The target was an Rrf2 family transcriptional regulator from Eubacteriales, or possibly one domain of that protein. Its binding site combined the start of the chain with a largely hydrophobic helical surface much further along the sequence.

Target sequence: MIVSTKGRNALKLMMCLAQVDDQAYTPLKVISAQQNISLKYLENITSMLSKKKFVEAASGKGGGYRLSRPPEQYSVGEILRAVEESIEPVKCIENGTPICETADSCSTLPIWKGLSALINNYLNSITLADAVNYKDEGEDVT

The starting binder, a 64-residue minibinder: GLSRRERAERLYEEAKRKINEKAKKTDDEDYIEWARFILFVLRRNLDEEGVEEILEEFIKVLEQ

In silico complex, binder last:
Amino acid sequence: MIVSTKGRNALKLMMCLAQVDDQAYTPLKVISAQQNISLKYLENITSMLSKKKFVEAASGKGGGYRLSRPPEQYSVGEILRAVEESIEPVKCIENGTPICETADSCSTLPIWKGLSALINNYLNSITLADAVNYKDEGEDVT
Amino acid sequence: GLSRRERAERLYEEAKRKINEKAKKTDDEDYIEWARFILFVLRRNLDEEGVEEILEEFIKVLEQ
Repeated sequence: MIVSTKGRNALKLMMCLAQVDDQAYTPLKVISAQQNISLKYLENITSMLSKKKFVEAASGKGGGYRLSRPPEQYSVGEILRAVEESIEPVKCIENGTPICETADSCSTLPIWKGLSALINNYLNSITLADAVNYKDEGEDVT
Repeated sequence: GLSRRERAERLYEEAKRKINEKAKKTDDEDYIEWARFILFVLRRNLDEEGVEEILEEFIKVLEQ
């Protein structure tokens, strides 16, 4: 699904890094303790983010991770796409038969395409800096 | 009758209730987070053409 534990934790990790000095490296143990996310899970996520050059690593004592760019230069959409196979509301591959090929194309496909457009527009419009300033509880504001 | 926004808002509240009900029955945290995120995006777009139909289909998915 588009927002999984992996995607959510990747965003939490990036938000943590965005809130520290942009020159400082943050050990994953610190983030693990702050966010209650297992260290092994964070190592997996940072591996994917590092391959996309979203984060930089430093080895040794005082090492860890930092953002590769200022927080305002990431969209939430690209962060999620870096760790998810797809951020589309419909997944076609893992079931052996694509949903869009066997689904009721006249009654449901246009609906999911519409939802996909809304999701992508939102995620691409929100920067990591914006996400740091948002209240999680305030996401459902009237 | 009700405006497009008002119909969508009523469906939004129904979807919210369905998500909360499902959260009590399942331990699939990823599914619930997925559902809450979808609802959050729809909440911000209740005036958009087509959102009513999206909410209707979304509720059917939540009922499965």

Every structure and every verdict on binding here came from computation, and none from experiment.

At the start, binder helix 2 ran across the site. Its D30, E33 and W34 met target T5, R8 and M1, while F37, I38, F40, V41, L42, R44 and N45 together covered a patch including target L115, L118, I119 and Y122. From binder helix 3, I54, E57 and V61 lay against the stretch from target I111 to L115. Each step made one or more swaps in the binder and was compared with the baseline, the best design up to that point.

Step 1 combined K16->R, F40->L and I54->V, and predicted binding was greatly reduced. K16, in helix 1, had made no lasting contact, but F40 had rested on target Y122, and I54 on target I111, G114 and L115. Both contacting side chains became smaller, and the variant could not be placed reliably. No single swap could be blamed.

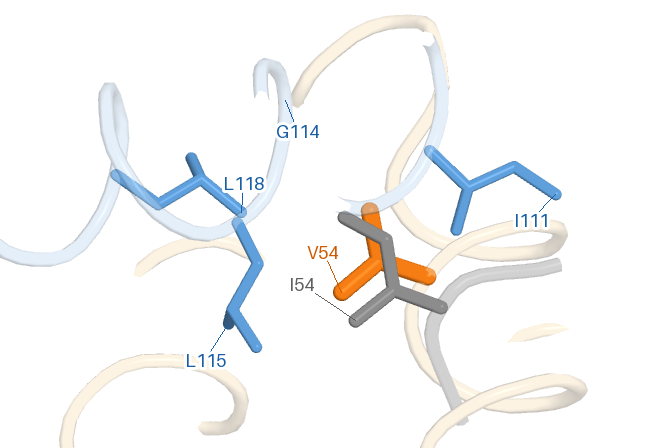
I54->V near target I111, G114, L115 and L118, with the old side chain gray, the new one orange and target residues blue. In every panel, a dashed line is a polar contact in that particular model; the text counts only contacts that most of the models share.

Step 2 made Y12->W, E53->D and I54->A, a set far inferior by the score. Y12, in helix 1, had no regular partner on the target, and E53, in helix 3, only grazed target I111. Alanine removed most of the hydrophobic side chain at 54, a plausible cause, although the modelled complex was too uncertain to confirm it.

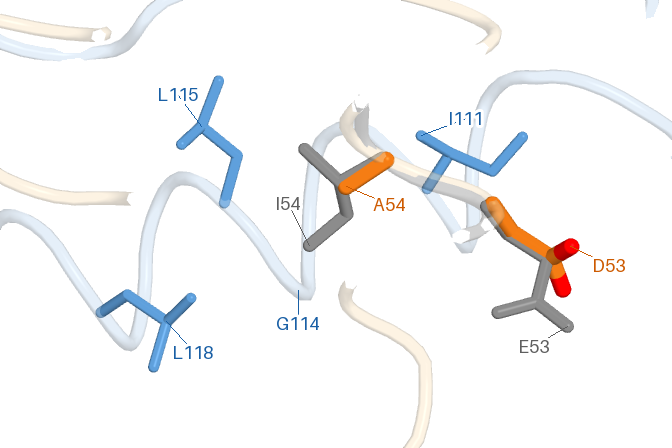
I54->A and E53->D, overlaid on the earlier design's pose, with target I111, G114, L115 and L118.

Step 3 tested E53->I alone, and predicted binding was reduced. No dependable arrangement of the two chains emerged. The glutamate's faint contact with target I111 did not explain this, though a charged side chain may suit this peripheral position better than a hydrophobic one.

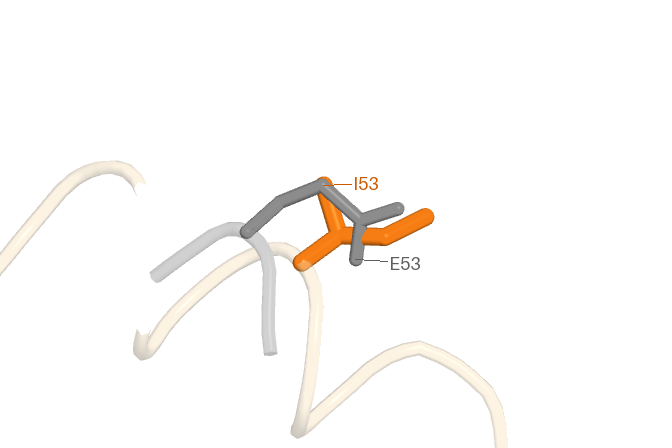
E53->I, with no target residue close enough to be drawn.

In step 4, Y12->F and F40->E left predicted binding essentially unchanged, so the baseline stood. Position 12 still had no stable target contact. Glutamate at 40 only brushed target Y122, where phenylalanine had packed, while binder E57 gained a contact with target T108. An aromatic ring at 40 therefore seemed dispensable.

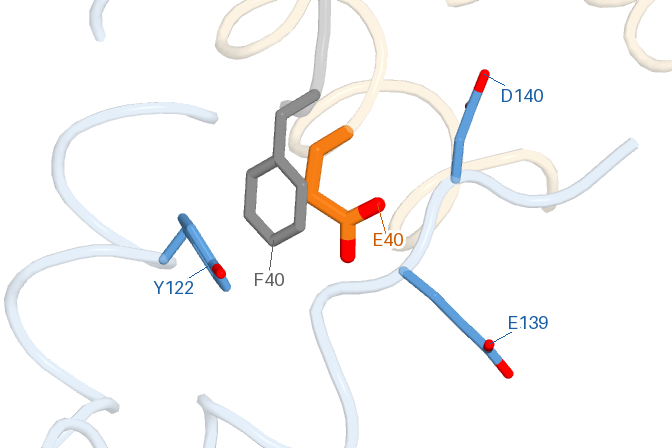
F40->E beside target Y122, E139 and D140.

Step 5 introduced I54->L, which proved far inferior by the score. The contacts with target I111, G114 and L115 gave way to an unresolved interface. Leucine matches isoleucine in size and hydrophobicity but branches one carbon further from the backbone, so this spot probably selected for shape. Glycine, having no side chain, lets a neighbouring helix approach closely, which can make such a fit exacting.

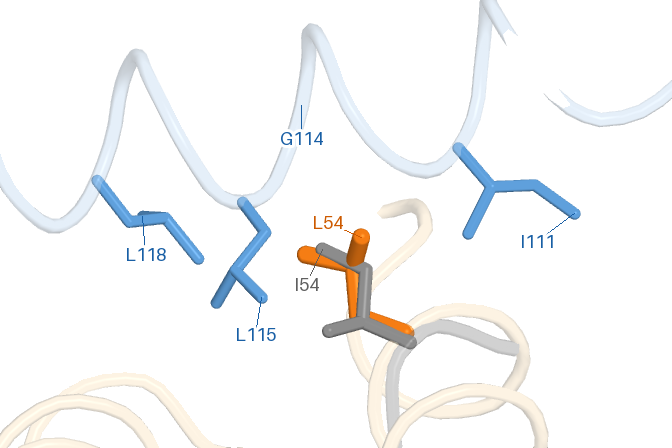
I54->L among target I111, G114, L115 and L118.

Step 6 paired Y12->I with W34->L, and predicted binding fell sharply. W34 had lain against target M1, whereas Y12 had no persistent contact. Losing either ring might have mattered, at the interface or within the binder's own fold, but without a trustworthy model of the complex the cause remained open.

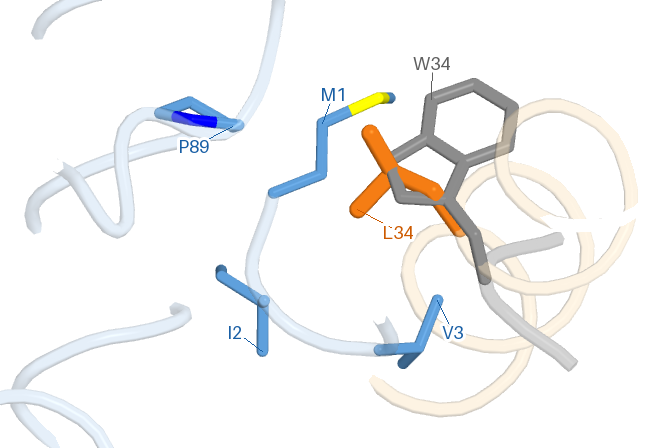
W34->L near target M1, I2, V3 and P89.

Step 7 made the single swap V41->I, and predicted binding improved. Isoleucine met the same target residues as valine, L118, I119 and Y122, and its extra carbon presumably filled that hydrophobic patch more completely. The binder also settled differently, and its W34 lost contact with target M1. This design became the baseline.

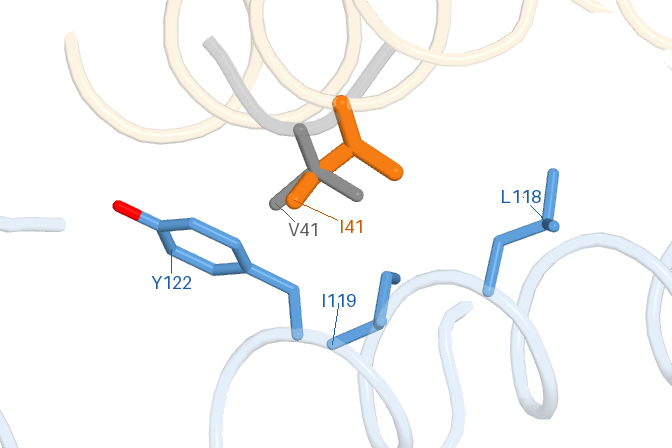
V41->I against target L118, I119 and Y122.

With I54->S in step 8, predicted binding was greatly reduced, and no convincing complex was found. Serine is short and polar, and probably could not cover the nonpolar surface of target I111, G114 and L115 as isoleucine had.

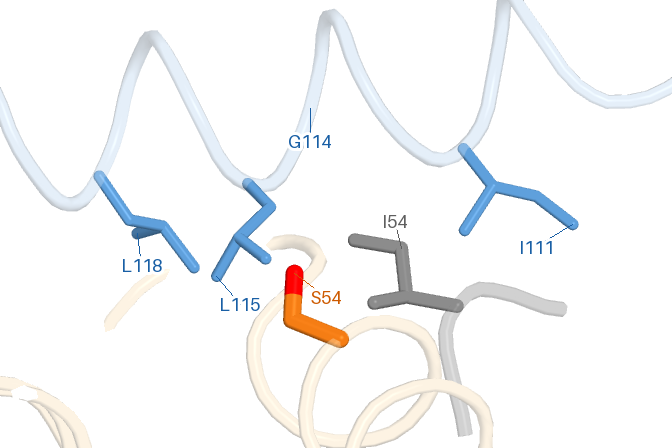
I54->S with target I111, G114, L115 and L118.

Step 9 brought together E33->D, F37->L and L42->N, all in helix 2, and the result was far inferior by the score. In the baseline, E33 formed a salt bridge with target R8, F37 touched target I119, Y122, L123 and T142, and L42 sat against target L115. The variant's position was undetermined. A polar amide facing a leucine was a reasonable suspect, but the swaps were not separated.

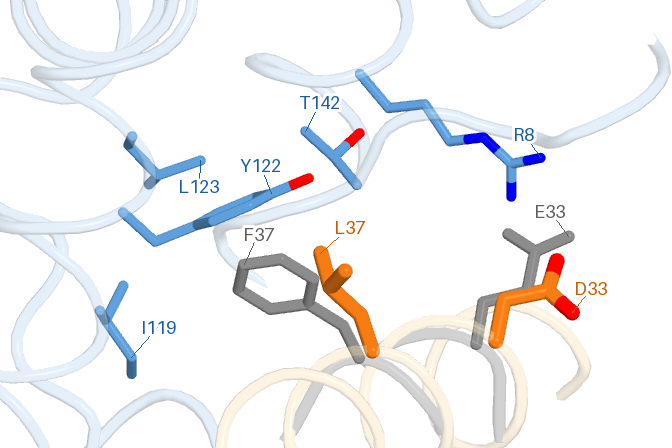
F37->L and E33->D, overlaid on the earlier design's pose, with target R8, I119, Y122, L123 and T142.

Step 10 applied I41->V and E53->D, and predicted binding was reduced. Valine still reached target L118, I119 and Y122, and aspartate, like glutamate, skimmed target I111. The binder moved, bringing its I38 onto target I2. Since this undid the swap of step 7, the smaller side chain at 41 was the likelier cause.

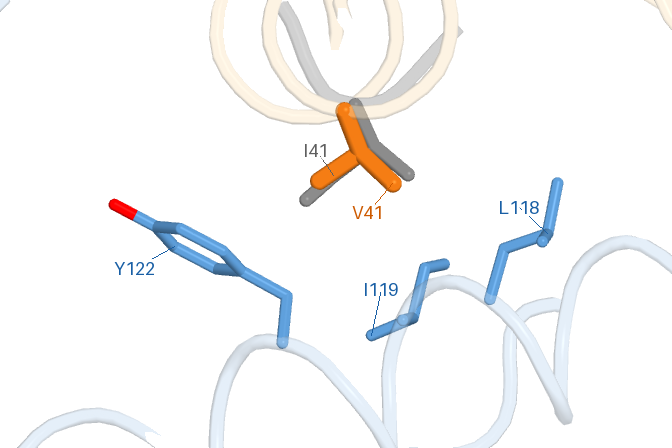
I41->V facing target L118, I119 and Y122.

In step 11, F40->N, E53->F and Q64->G cut predicted binding severely, leaving no reliable placement. F40 had leaned on target Y122, E53 had scarcely reached target I111, and Q64, at the binder's tail, had no regular contact. Polar glutamate had been tolerated at 40 in step 4, so suspicion fell more on the hydrophobic residue at 53, without proof.

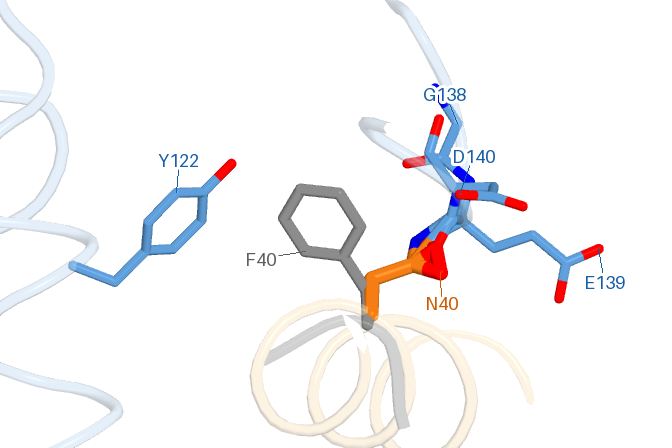
F40->N near target Y122, G138, E139 and D140.

Step 12 tried I54->T, which was inferior by the score. Threonine retained target I111 and L115 but lost G114, and the binder shifted, restoring the contact between its W34 and target M1. Threonine branches as isoleucine does, but it is shorter and carries a hydroxyl, so it probably filled the space only partly.

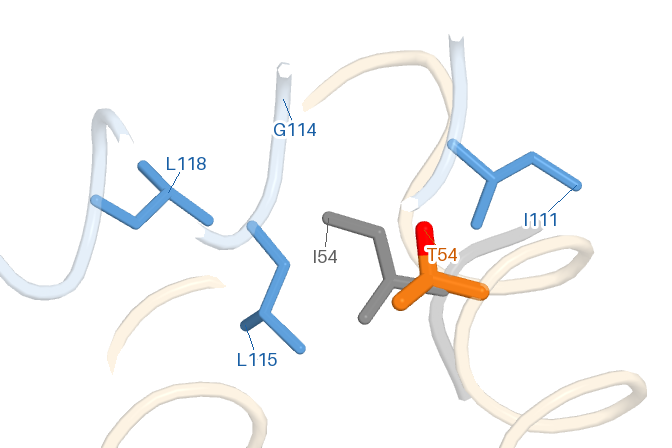
I54->T beside target I111, G114, L115 and L118.

Step 13 combined D28->S, E53->M and F58->M, and predicted binding dropped steeply. Loop residue D28 had no consistent target contact, while E53 and F58 in helix 3 had only grazed target I111 and W112. Such light contacts did not explain why the complex became uncertain. Position 53 had again turned hydrophobic, but disturbance of the binder's fold was also possible.

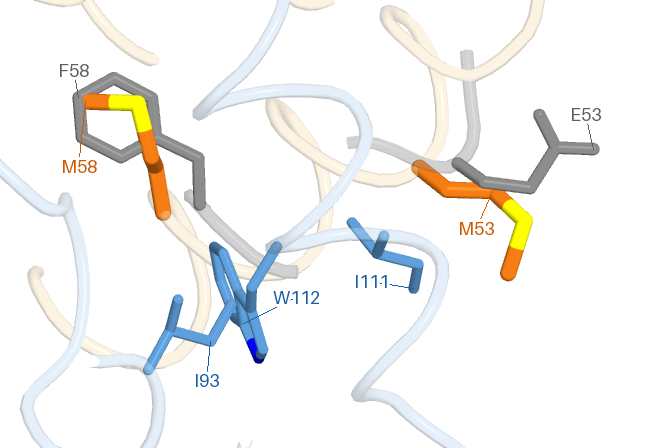
E53->M and F58->M near target I93, I111 and W112.

After R43->K and E53->D in step 14, predicted binding was about the same, and the baseline was retained. Both swaps preserved charge. Position 43 in helix 2 still had no lasting partner, and position 53 still brushed target I111. Binder D30 and W34 gained contacts with target M1 without evident benefit. The tolerance of aspartate supported attributing the loss in step 10 to valine.

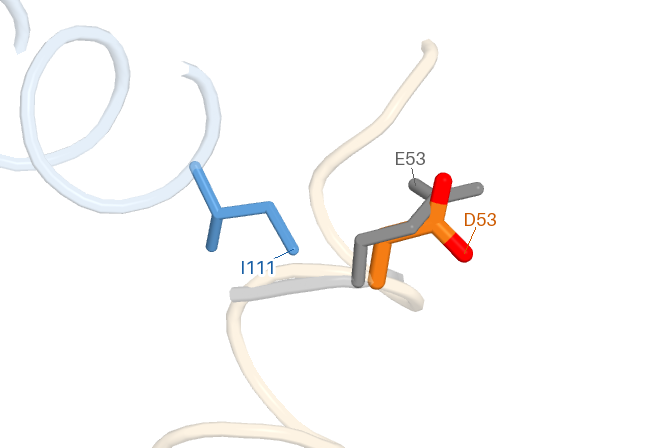
E53->D next to target I111.

Step 15 made Y31->H, E33->M and F40->V in helix 2, and predicted binding was reduced. Histidine lightly touched target M1, where tyrosine had no stable contact. Methionine lay against target R8 but could not form a salt bridge, a role that passed to binder D30. Valine met target V141 instead of Y122. As the binder repositioned, its W34 gained target M1 and V3, and its F37 lost target I119. Contacts gained at the margins may not have repaid those lost on the hydrophobic patch.

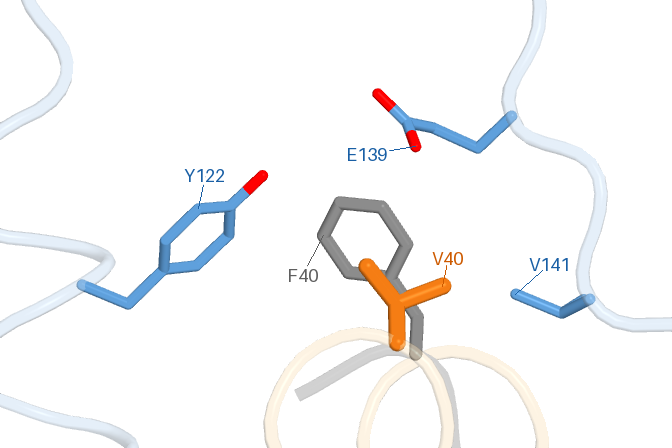
F40->V with target Y122, E139 and V141.

Step 16 tested I38->S, and the variant was inferior by the score. Isoleucine had nestled against target L115, whereas serine made only glancing contact with L115 and I119. Binder W34 and F58 picked up target M1 and W112, but this apparently did not compensate for losing hydrophobic bulk from this face of helix 2.

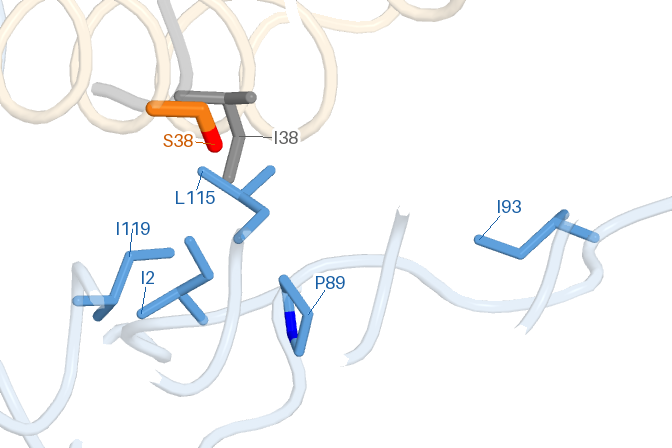
I38->S among target I2, P89, I93, L115 and I119.

Step 17 introduced E33->N, R43->K and R44->I, and predicted binding improved. Position 33 gave up its salt bridge with target R8 and lay against target V3 instead. K43 had no regular contact, I44 took over arginine's contact with target Y122, and binder W34 regained target M1. The credit could not be divided, but the salt bridge was evidently not essential. All three swaps entered the baseline.

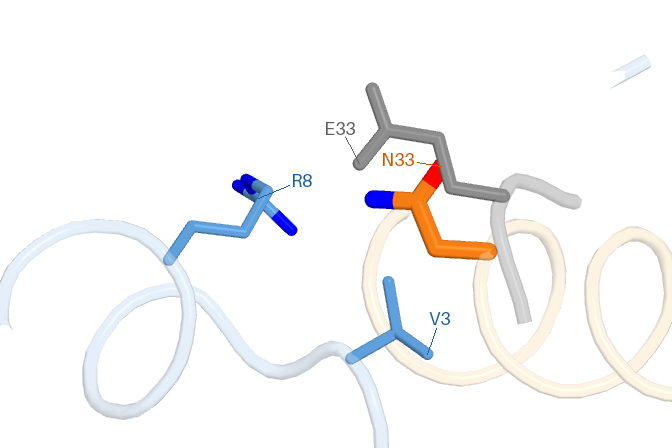
E33->N near target V3 and R8.

Step 18 joined W34->S with F37->L, and the pair was superior by the score. Tryptophan had rested on target M1, whereas serine hydrogen-bonded to the backbone of target I2 and V3. Leucine merely brushed I2 and V3, surrendering phenylalanine's packing against them and against target I119, Y122 and L123. Meanwhile binder D30 gained a hydrogen bond to target T5, and binder I38 reached target I2.

Removing two bulky rings may have let the target's first residues lie closer to helix 2, where a small hydroxyl could engage their exposed backbone. Leucine at 37 had also appeared in step 9, a reminder that a group's outcome does not judge each member. Both swaps were carried forward.

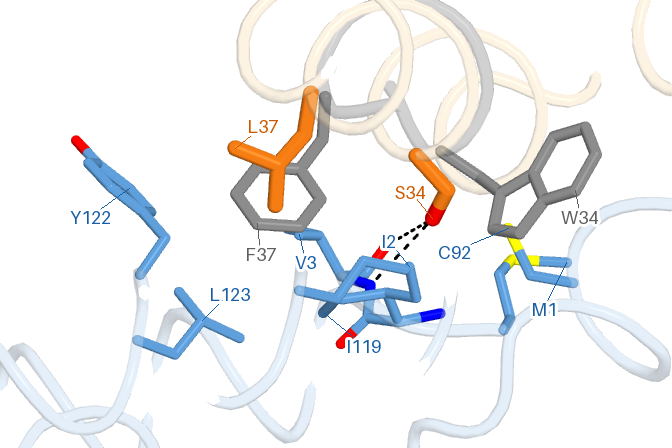
F37->L and W34->S with target M1, I2, V3, I119, Y122 and L123.

Step 19 combined K25->E, F40->L and I44->R, and predicted binding improved, making this the baseline. Position 25 in helix 1 had no stable contact before or after. Leucine at 40 and the restored arginine at 44 both kept contact with target Y122, and binder L37 now sat firmly against target I2. Arginine's long stem can lie along a ring while its charge stays exposed, but these similar contacts did not reveal which swap helped.

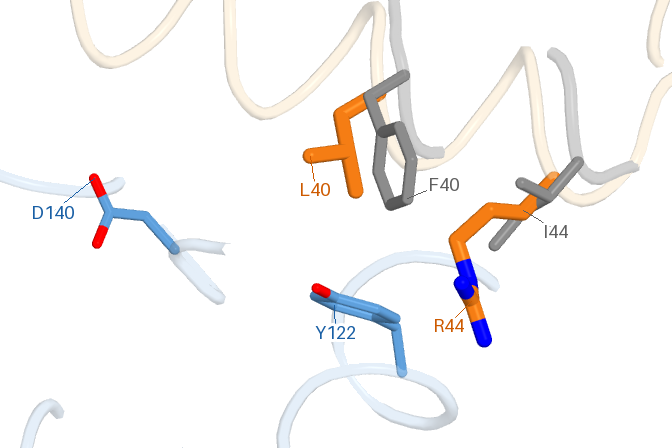
F40->L and I44->R beside target Y122 and D140.

The design from step 19 was the best overall, far superior to the start by the score and with a confidently predicted interface. It carried K25->E, E33->N, W34->S, F37->L, F40->L, V41->I and R43->K.

Its sequence: GLSRRERAERLYEEAKRKINEKAKETDDEDYINSARLILLILKRNLDEEGVEEILEEFIKVLEQ

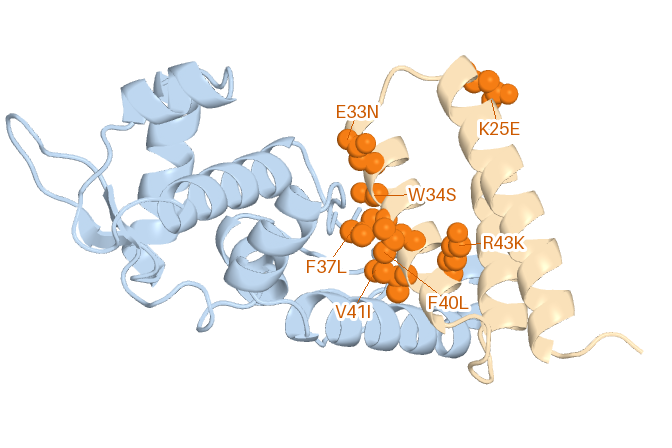
The whole final complex, with the target pale blue, the binder pale orange and side chains that differ from the start as orange spheres.

Against this target, the predictions favored a closely fitted hydrophobic center. The clearest preferences were isoleucine at binder position 41, against target L118, I119 and Y122, isoleucine at 54, against target I111, G114 and L115, and hydrophobic bulk at 38, against target I2 and L115. Binder L42 and N45 adjoined these on target L115 and L118, and binder E57 and V61 covered target W112, although none of those four was tested alone.

At the start of the target chain, the predictions favored small hydrogen-bonding side chains: S34 for the backbone of target I2 and V3, paired with L37 against I2, and D30 for target T5. Target Y122 accepted binder L40 and R44, and neither an aromatic residue at 40 nor a salt bridge from 33 was required. The changes to avoid were replacing I54, even with leucine, shrinking I41, making position 38 small and polar and, less certainly, putting a hydrophobic residue in place of the acid at 53.